# Editing a nanobody against a DUF1801 protein

The target was a DUF1801 domain-containing protein from Bacteroidota.

Target sequence: MPVTTETKEKIMASVKKILKQYAPPLVQKKTEGAMGYELMGNVEAAYGYKKELVPGMYFASTVIRKDSVAFYFFPTYMNAKEFLAVAPNTYKCLKGKTCFHFKKPEDVNEKELNAMMKKGIEYYKKQGWIK

Starting nanobody, numbered sequentially along its chain: QVQLVESGGGLVQPGGSLRLSCAASGFDLDDYFMTWVRQAPGKGPEWIAVILGSGITYRTDSTKGRFTISRDNAKNTLYLQMTSLKPEDTALYYCAKDPFGGLSGTYDYRGPGTQVTVSS

This is the structural model for those sequences.
Amino acid sequence: MPVTTETKEKIMASVKKILKQYAPPLVQKKTEGAMGYELMGNVEAAYGYKKELVPGMYFASTVIRKDSVAFYFFPTYMNAKEFLAVAPNTYKCLKGKTCFHFKKPEDVNEKELNAMMKKGIEYYKKQGWIK
Amino acid sequence: QVQLVESGGGLVQPGGSLRLSCAASGFDLDDYFMTWVRQAPGKGPEWIAVILGSGITYRTDSTKGRFTISRDNAKNTLYLQMTSLKPEDTALYYCAKDPFGGLSGTYDYRGPGTQVTVSS
Repeated sequence: MPVTTETKEKIMASVKKILKQYAPPLVQKKTEGAMGYELMGNVEAAYGYKKELVPGMYFASTVIRKDSVAFYFFPTYMNAKEFLAVAPNTYKCLKGKTCFHFKKPEDVNEKELNAMMKKGIEYYKKQGWIK
Repeated sequence: QVQLVESGGGLVQPGGSLRLSCAASGFDLDDYFMTWVRQAPGKGPEWIAVILGSGITYRTDSTKGRFTISRDNAKNTLYLQMTSLKPEDTALYYCAKDPFGGLSGTYDYRGPGTQVTVSS
């Protein structure tokens, strides 16, 4: 069954409500045309093979896709076991290494998403990407 | 099952343009960081650009803004638009599934590449 636009908008609103609680200390980056919401760290950081500086290390974003609302969560790249432990139901929605596909409103587990955000911020502080 | 196939390379005169394609199968491009890399004969690999699952891109300063990474999620295809090509751009260009965008220096998988030759 295709996911309706109304359902995707409801999911997006739920995810954004949670994410906005963490800016600050995270910094919102505007994303034109994607109807998305994007957060990064608040300290200039090195990125890429040649260590190019970016104004903040990418943290998370949410984007409407054709058949889901995607929640991209970068902290899990290096800490997947720890995040799975605090968000076991959310991790059932995981595709690849950092992208969660939400297709129904109940896929958005508020308790688990808040735990992921808090632990992610703790990790970013340890890395020096949030002050 | 995972497969990346590059195309669009060839012989081009300096100043010319090419659009490279990377067709992916076995996974969805926007679930991963996807990267273009080039390797000239006798040199190590050079990272060109990355596109994150969210659509954010980063690119190397060494190409002076002449190359743009993009993708078409409906076709599951990654692109590199190359303009103002120079002889020093001559290299094998390949795409890679890169979970860390070059932070680790490791790629999950790369394609066989497509040759770009810029010559008078």

All structures and binding outcomes here were predicted by computation, not measured.

## Trial 1: F33V and S54D

With F33V in CDR1 and S54D in CDR2, the binder came out behind the starting design in the prediction. Neither version had a reliable placement on the target, so contacts could not explain the difference. The start remained the reference, the best design so far and the base for further edits.

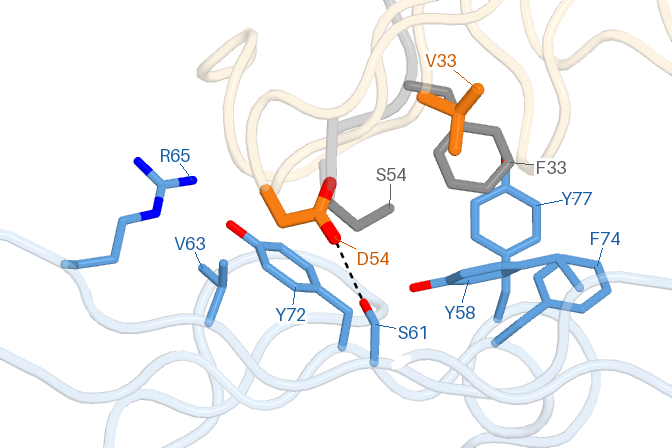
Binder edits F33V and S54D are shown with target Y58, R65, Y72, F74 and Y77, with old side chains gray, new ones orange and target residues blue. In every panel, a dashed line is a polar contact in that particular model; the text counts only contacts that most of the models share.

## Trial 2: L52E, R59K and G101T

Computed binding went down when L52E and R59K in CDR2 were combined with G101T in CDR3. The edits put a charge in place of a hydrophobic group, exchanged two basic residues and restricted a flexible backbone. The binder's placement was still uncertain, so no cause could be assigned, and all three were dropped.

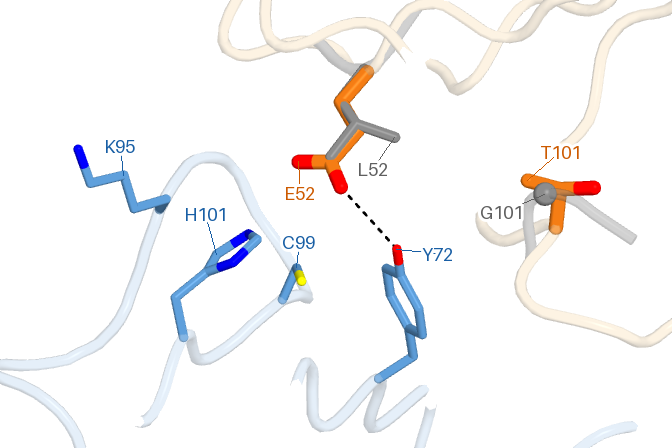
L52E and G101T appear with target Y72, K95, C99 and H101, the old binder overlaid on the new pose.

## Trial 3: D30H, D31N and Y58G

D30H and D31N in CDR1, together with Y58G in CDR2, lowered computed binding. The binder gave up two negative charges and an aromatic ring, but no trustworthy complex was available to show which loss mattered. The reference stayed as it was.

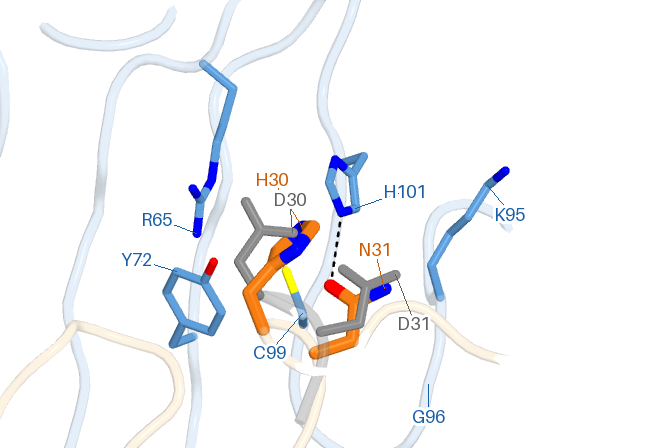
D30H and D31N are shown with target R65, Y72, K95 and H101.

## Trial 4: F100N

F100N in CDR3 sent computed binding up sharply and was carried forward. The binder now took a well-defined position, with its N100 backbone hydrogen-bonded to target Y77. A backbone bond does not require asparagine, so the benefit may have come from removing a bulky ring that kept the loop from settling.

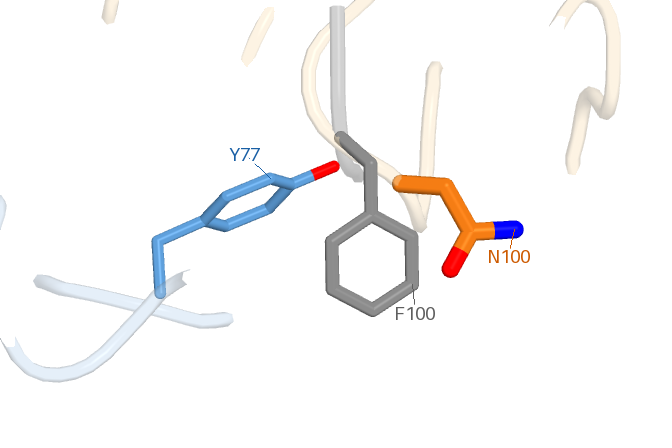
F100N appears beside target Y77, with the old binder superimposed on the new pose.

## Trial 5: F33W

F33W in CDR1 came out behind in the prediction and was discarded. The phenylalanine had rested against target F74 and Y77. Tryptophan kept F74 but traded Y77 for target Y47 and Y58, while binder W47 lost contact with target K51. The larger ring may have crowded this aromatic patch.

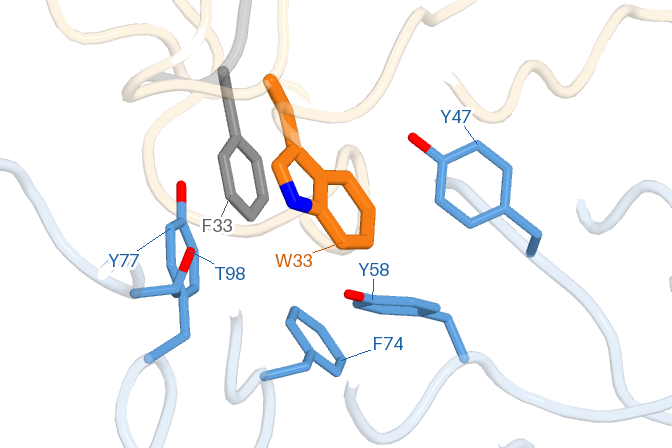
F33W is shown among target Y47, Y58, F74, Y77 and T98.

## Trial 6: S54P and I56T

Computed binding went up with the CDR2 pair S54P and I56T, and both entered the reference. Proline replaced serine's hydrogen bond to target Y58 with packing and stayed against target Y72. Threonine hydrogen-bonded to target E38, which isoleucine had only leaned on. A hydroxyl plausibly suited that acidic neighbour better, although the two edits were not tested separately.

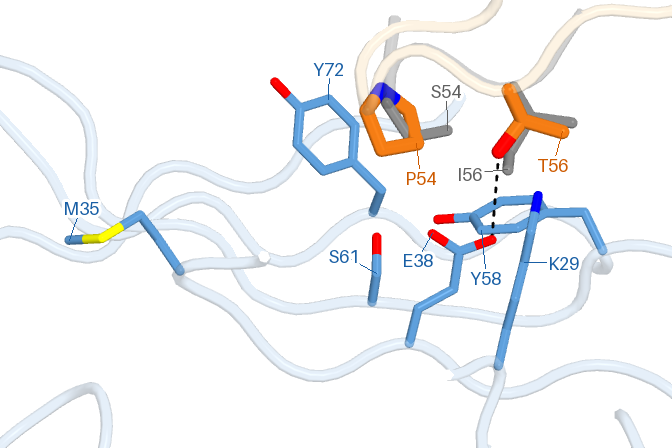
S54P and I56T appear with target E38, Y58, S61 and Y72.

## Trial 7: F33A

F33A in CDR1 put the binder ahead in the prediction and was kept. The ring had lain against target F74, Y77 and T98, whereas alanine only grazed Y77. Meanwhile, the backbone of binder G101 gained a hydrogen bond to target Y47. Read alongside F33W, this suggested that less bulk at position 33 let CDR3 seat better.

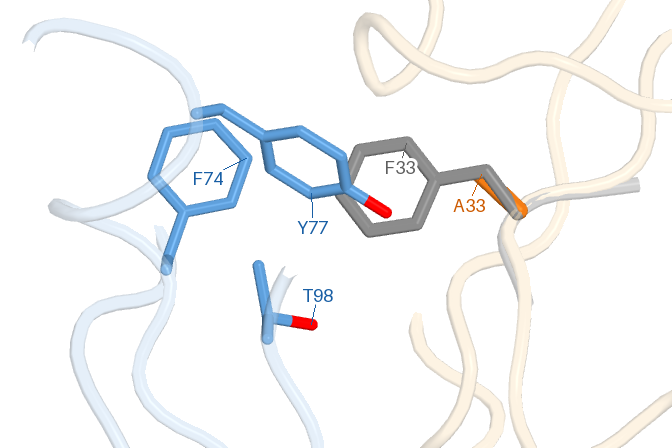
F33A is shown with target F74, Y77 and T98.

## Trial 8: G101M

After G101M in CDR3, computed binding went down, so glycine stayed. Methionine preserved the backbone bond to target Y47 and added packing against target F74, Y77 and T98. However, binder L52 lost target F74, and binder T56 lost target Y58. The new side chain seemed to make its contacts at the expense of CDR2.

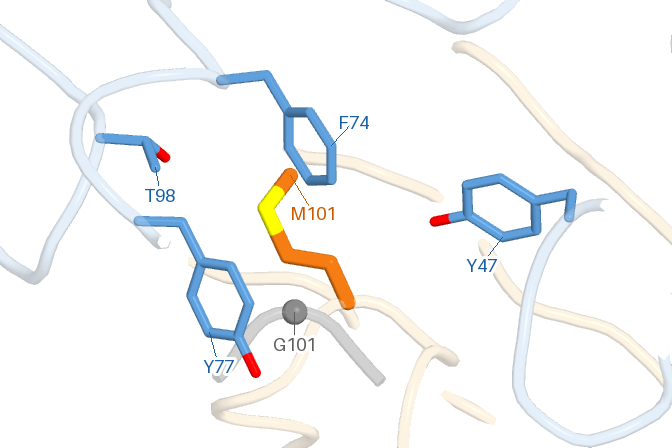
G101M appears among target Y47, F74, Y77 and T98.

## Trial 9: V50I

The CDR2 edit V50I fell behind the reference in the prediction and was dropped. Both side chains only brushed target Y47, so the local contact explained little. Contacts shifted elsewhere, and the losses included binder T56 against target Y58 and the backbone bond between binder R59 and target E52. The extra carbon may have nudged the interface.

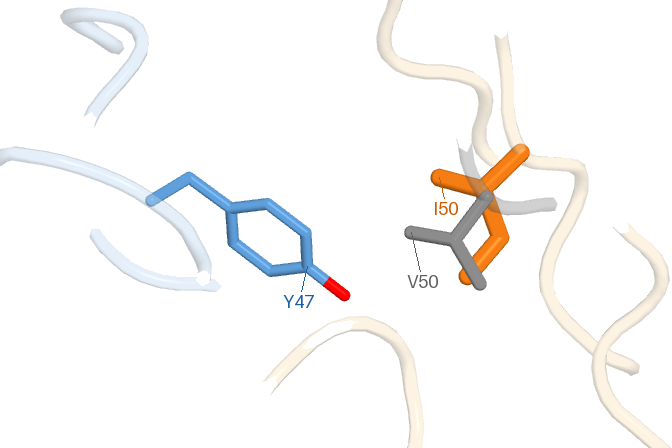
V50I is shown next to target Y47.

## Trial 10: R59H

R59H in CDR2 brought computed binding down and was not kept. Arginine had engaged target E38's fellow acid E52 through a salt bridge, packing and a bond between backbones. Histidine, shorter and mostly uncharged, hardly reached it, and binder D61 also lost its backbone bond to target K50. Loosening this edge of the interface was the likely cost.

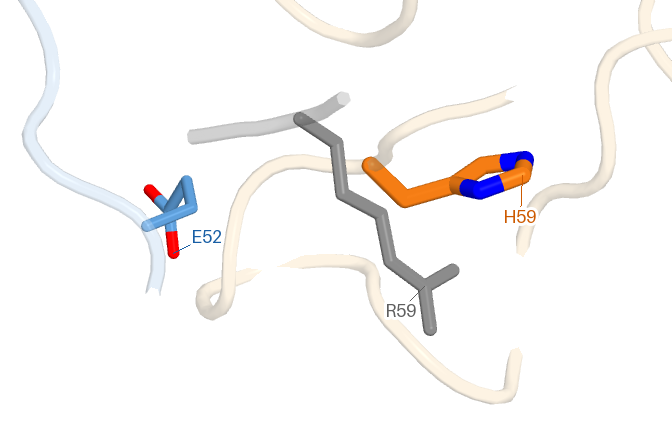
R59H is shown beside target E52.

## Trial 11: M34S, L52F and P54G

M34S in CDR1, with L52F and P54G in CDR2, came out ahead in the prediction, and this variant became the reference. Where leucine had touched target F74, phenylalanine spanned target Y47, Y58 and F74. Glycine gave up proline's packing against target Y58 and Y72, and binder position 34 had no consistent contact before or after.

Binder W47 and V50 also settled against target Y47, although the salt bridge from binder D28 to target R65 was among the contacts lost. Fuller aromatic packing was a plausible source of the gain, but no single edit could be credited.

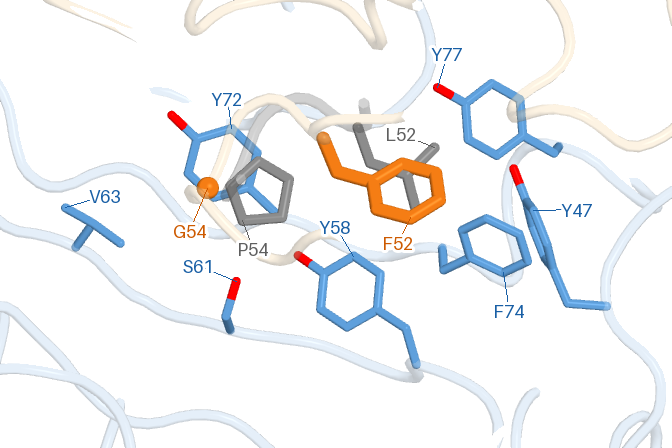
L52F and P54G appear with target Y47, Y58, S61, V63, Y72 and F74.

## Trial 12: D31N, Y58R and G105Y

Combining D31N in CDR1, Y58R in CDR2 and G105Y in CDR3 drove computed binding far down, and none was retained. Asparagine kept the hydrogen bond to target H101 but lost the salt bridge to target R65. Arginine lost the binder tyrosine's contacts with target Y58 and brought a positive charge near target K29.

The new Y105 lay against target Y49, while binder G102 lost its backbone bond to that residue. Poorer charge matching and a disturbed CDR3 could both have contributed.

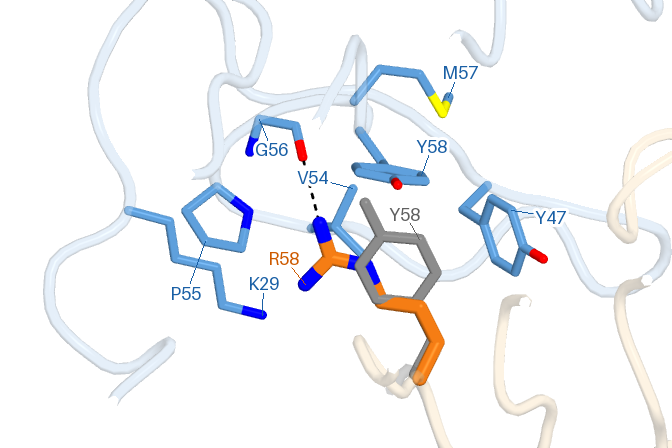
Binder edit Y58R is shown with target K29, Y47, V54, G56 and Y58.

## Trial 13: G105S

G105S in CDR3 left computed binding about level, and the reference kept glycine. Serine sat more closely against target Y49, and binder W47 gained target K50, but binder L103 came away from target F74. The position appeared to tolerate a small side chain without profiting from it.

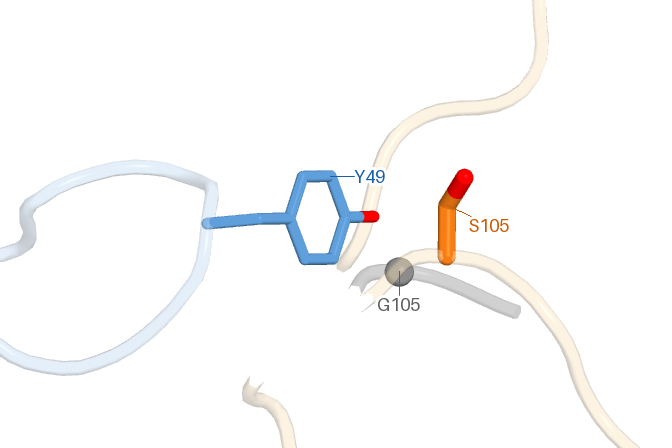
G105S appears next to target Y49.

## Trial 14: G54R, Y58F and G101Y

The variant carrying G54R and Y58F in CDR2 and G101Y in CDR3 finished far behind in the prediction and was set aside. Arginine gained a salt bridge to target E38. Phenylalanine, lacking tyrosine's hydroxyl, lost the hydrogen bonds to the backbone of target G56 and Y58 and kept only its packing against target V54.

Binder Y101 reached target F74 and Y77, but the backbone bonds from binder positions 101 and 102 to target Y47 and Y49 disappeared. These combined losses probably outweighed the new contacts.

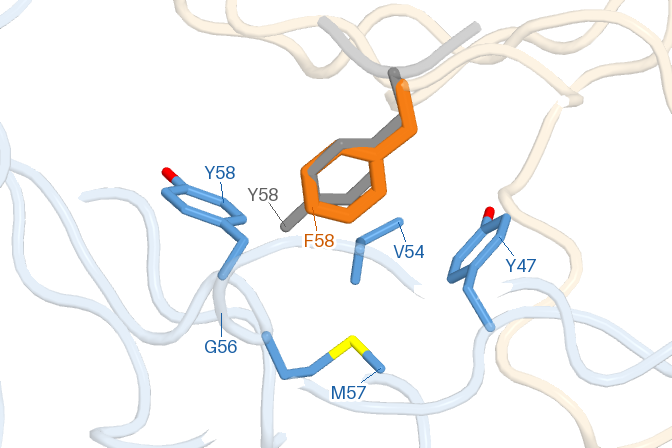
Binder edit Y58F is shown among target Y47, V54, G56, M57 and Y58.

## Trial 15: G101P

With G101P in CDR3, computed binding went down and the reference stood. Proline retained the backbone bond to target Y47 and added contact with target Y77. Packing was lost between binder Y58 and target Y58, and between binder L103 and target F74. As with methionine, filling the space beside this glycine seemed to unsettle other residues.

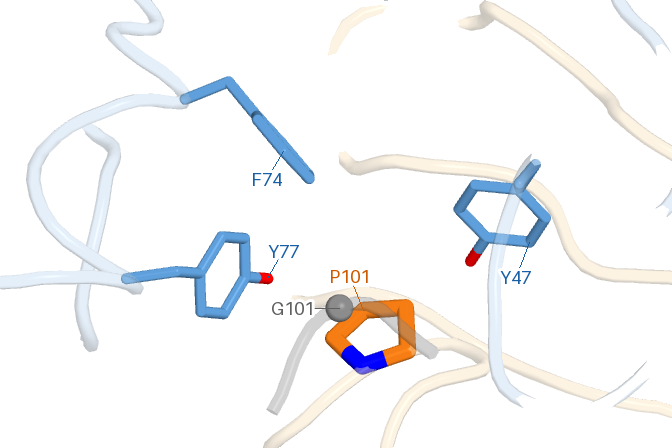
G101P appears with target Y47, F74 and Y77.

## Trial 16: Y58W

Y58W in CDR2 came out behind in the prediction, so tyrosine was retained. Tryptophan still lay against target Y47, V54 and Y58 and added target M57, but the hydrogen bonds to the backbone of target G56 and Y58 were gone. This single edit suggested that more ring surface could not replace a well-placed hydroxyl.

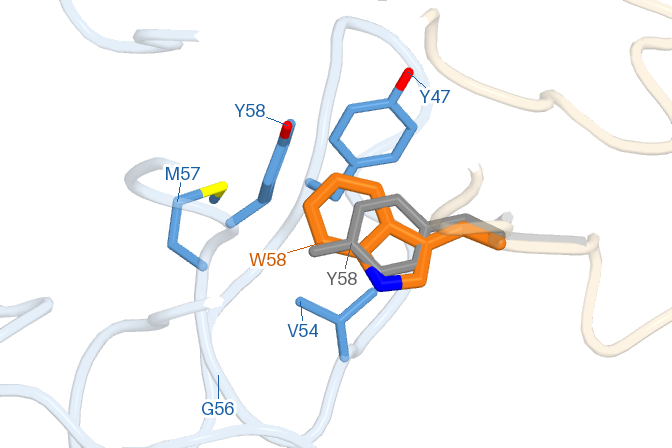
Binder edit Y58W is shown with target Y47, V54, G56, M57 and Y58.

## Trial 17: N100F and L103F

N100F and L103F, both in CDR3, took computed binding steeply down and were discarded. Binder F100 pressed against target Y77, which asparagine had only skimmed. F103 kept leucine's contact with target F74, added target Y47, G48, M57 and W129, and formed a backbone bond with target Y49.

These richer contacts did not explain the drop, though binder Y58 did lose its packing against target Y58. Trial 4 cast suspicion on the restored F100, leaving the effect of L103F unknown.

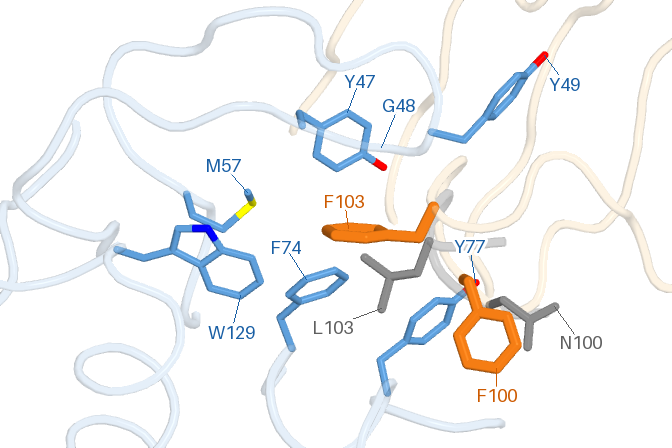
N100F and L103F appear with target Y47, Y49, M57, F74, Y77 and W129.

## Trial 18: D28W, Y58E and S104I

D28W in CDR1, Y58E in CDR2 and S104I in CDR3 left the binder far behind in the prediction, and the reference was unchanged. The variant could no longer be placed reliably on the target. Beforehand, binder D28 had no lasting contact and S104 only grazed target Y49, whereas binder Y58 supplied both packing and hydrogen bonds. Replacing that ring with an acid was the likeliest cause, though it was not isolated.

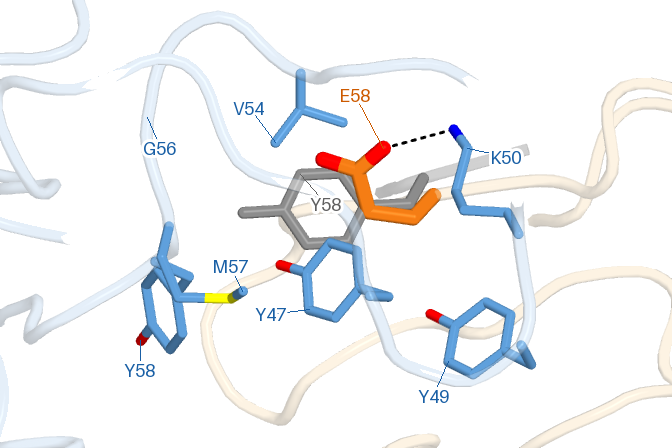
Binder edit Y58E is shown with target Y47, V54, G56, M57 and Y58.

## The best design

The design from trial 11 was the best overall, far ahead of the start in predicted binding. It differed from the start by F33A, M34S, L52F, S54G, I56T and F100N.

Final sequence: QVQLVESGGGLVQPGGSLRLSCAASGFDLDDYASTWVRQAPGKGPEWIAVIFGGGTTYRTDSTKGRFTISRDNAKNTLYLQMTSLKPEDTALYYCAKDPNGGLSGTYDYRGPGTQVTVSS

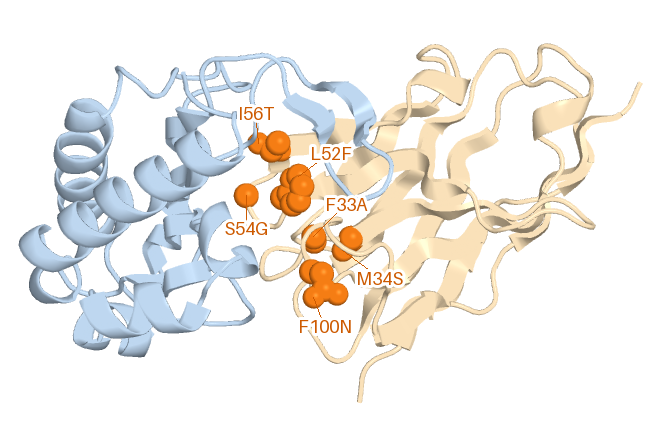
The whole final complex is shown with the target pale blue, the binder pale orange and the side chains that differ from the start as orange spheres.

## What this target wanted from a binder

The predictions favored hydrophobic and aromatic cover for target Y47, Y58 and F74, supplied by binder W47, V50, F52, Y58 and L103. At binder position 58, tyrosine combined packing with hydrogen bonds to the target backbone, and every variant that replaced it came out behind.

Around that core, the favored design had matching polar groups. Binder D30 and D31 formed salt bridges with target R65, and binder T56 hydrogen-bonded to target E38. Arginine was preferred to histidine at binder position 59, near target E52.

The predictions also favored compact residues: alanine at binder position 33, valine over isoleucine at 50, asparagine over phenylalanine at 100 and glycine at 101. In that setting, the backbone of binder P99, G101 and G102 bonded to target K97, Y47 and Y49, respectively. The changes to avoid were large rings at binder positions 33 and 100, added side chains at 101 and loss of the tyrosine at 58, even when the replacement touched more of the target.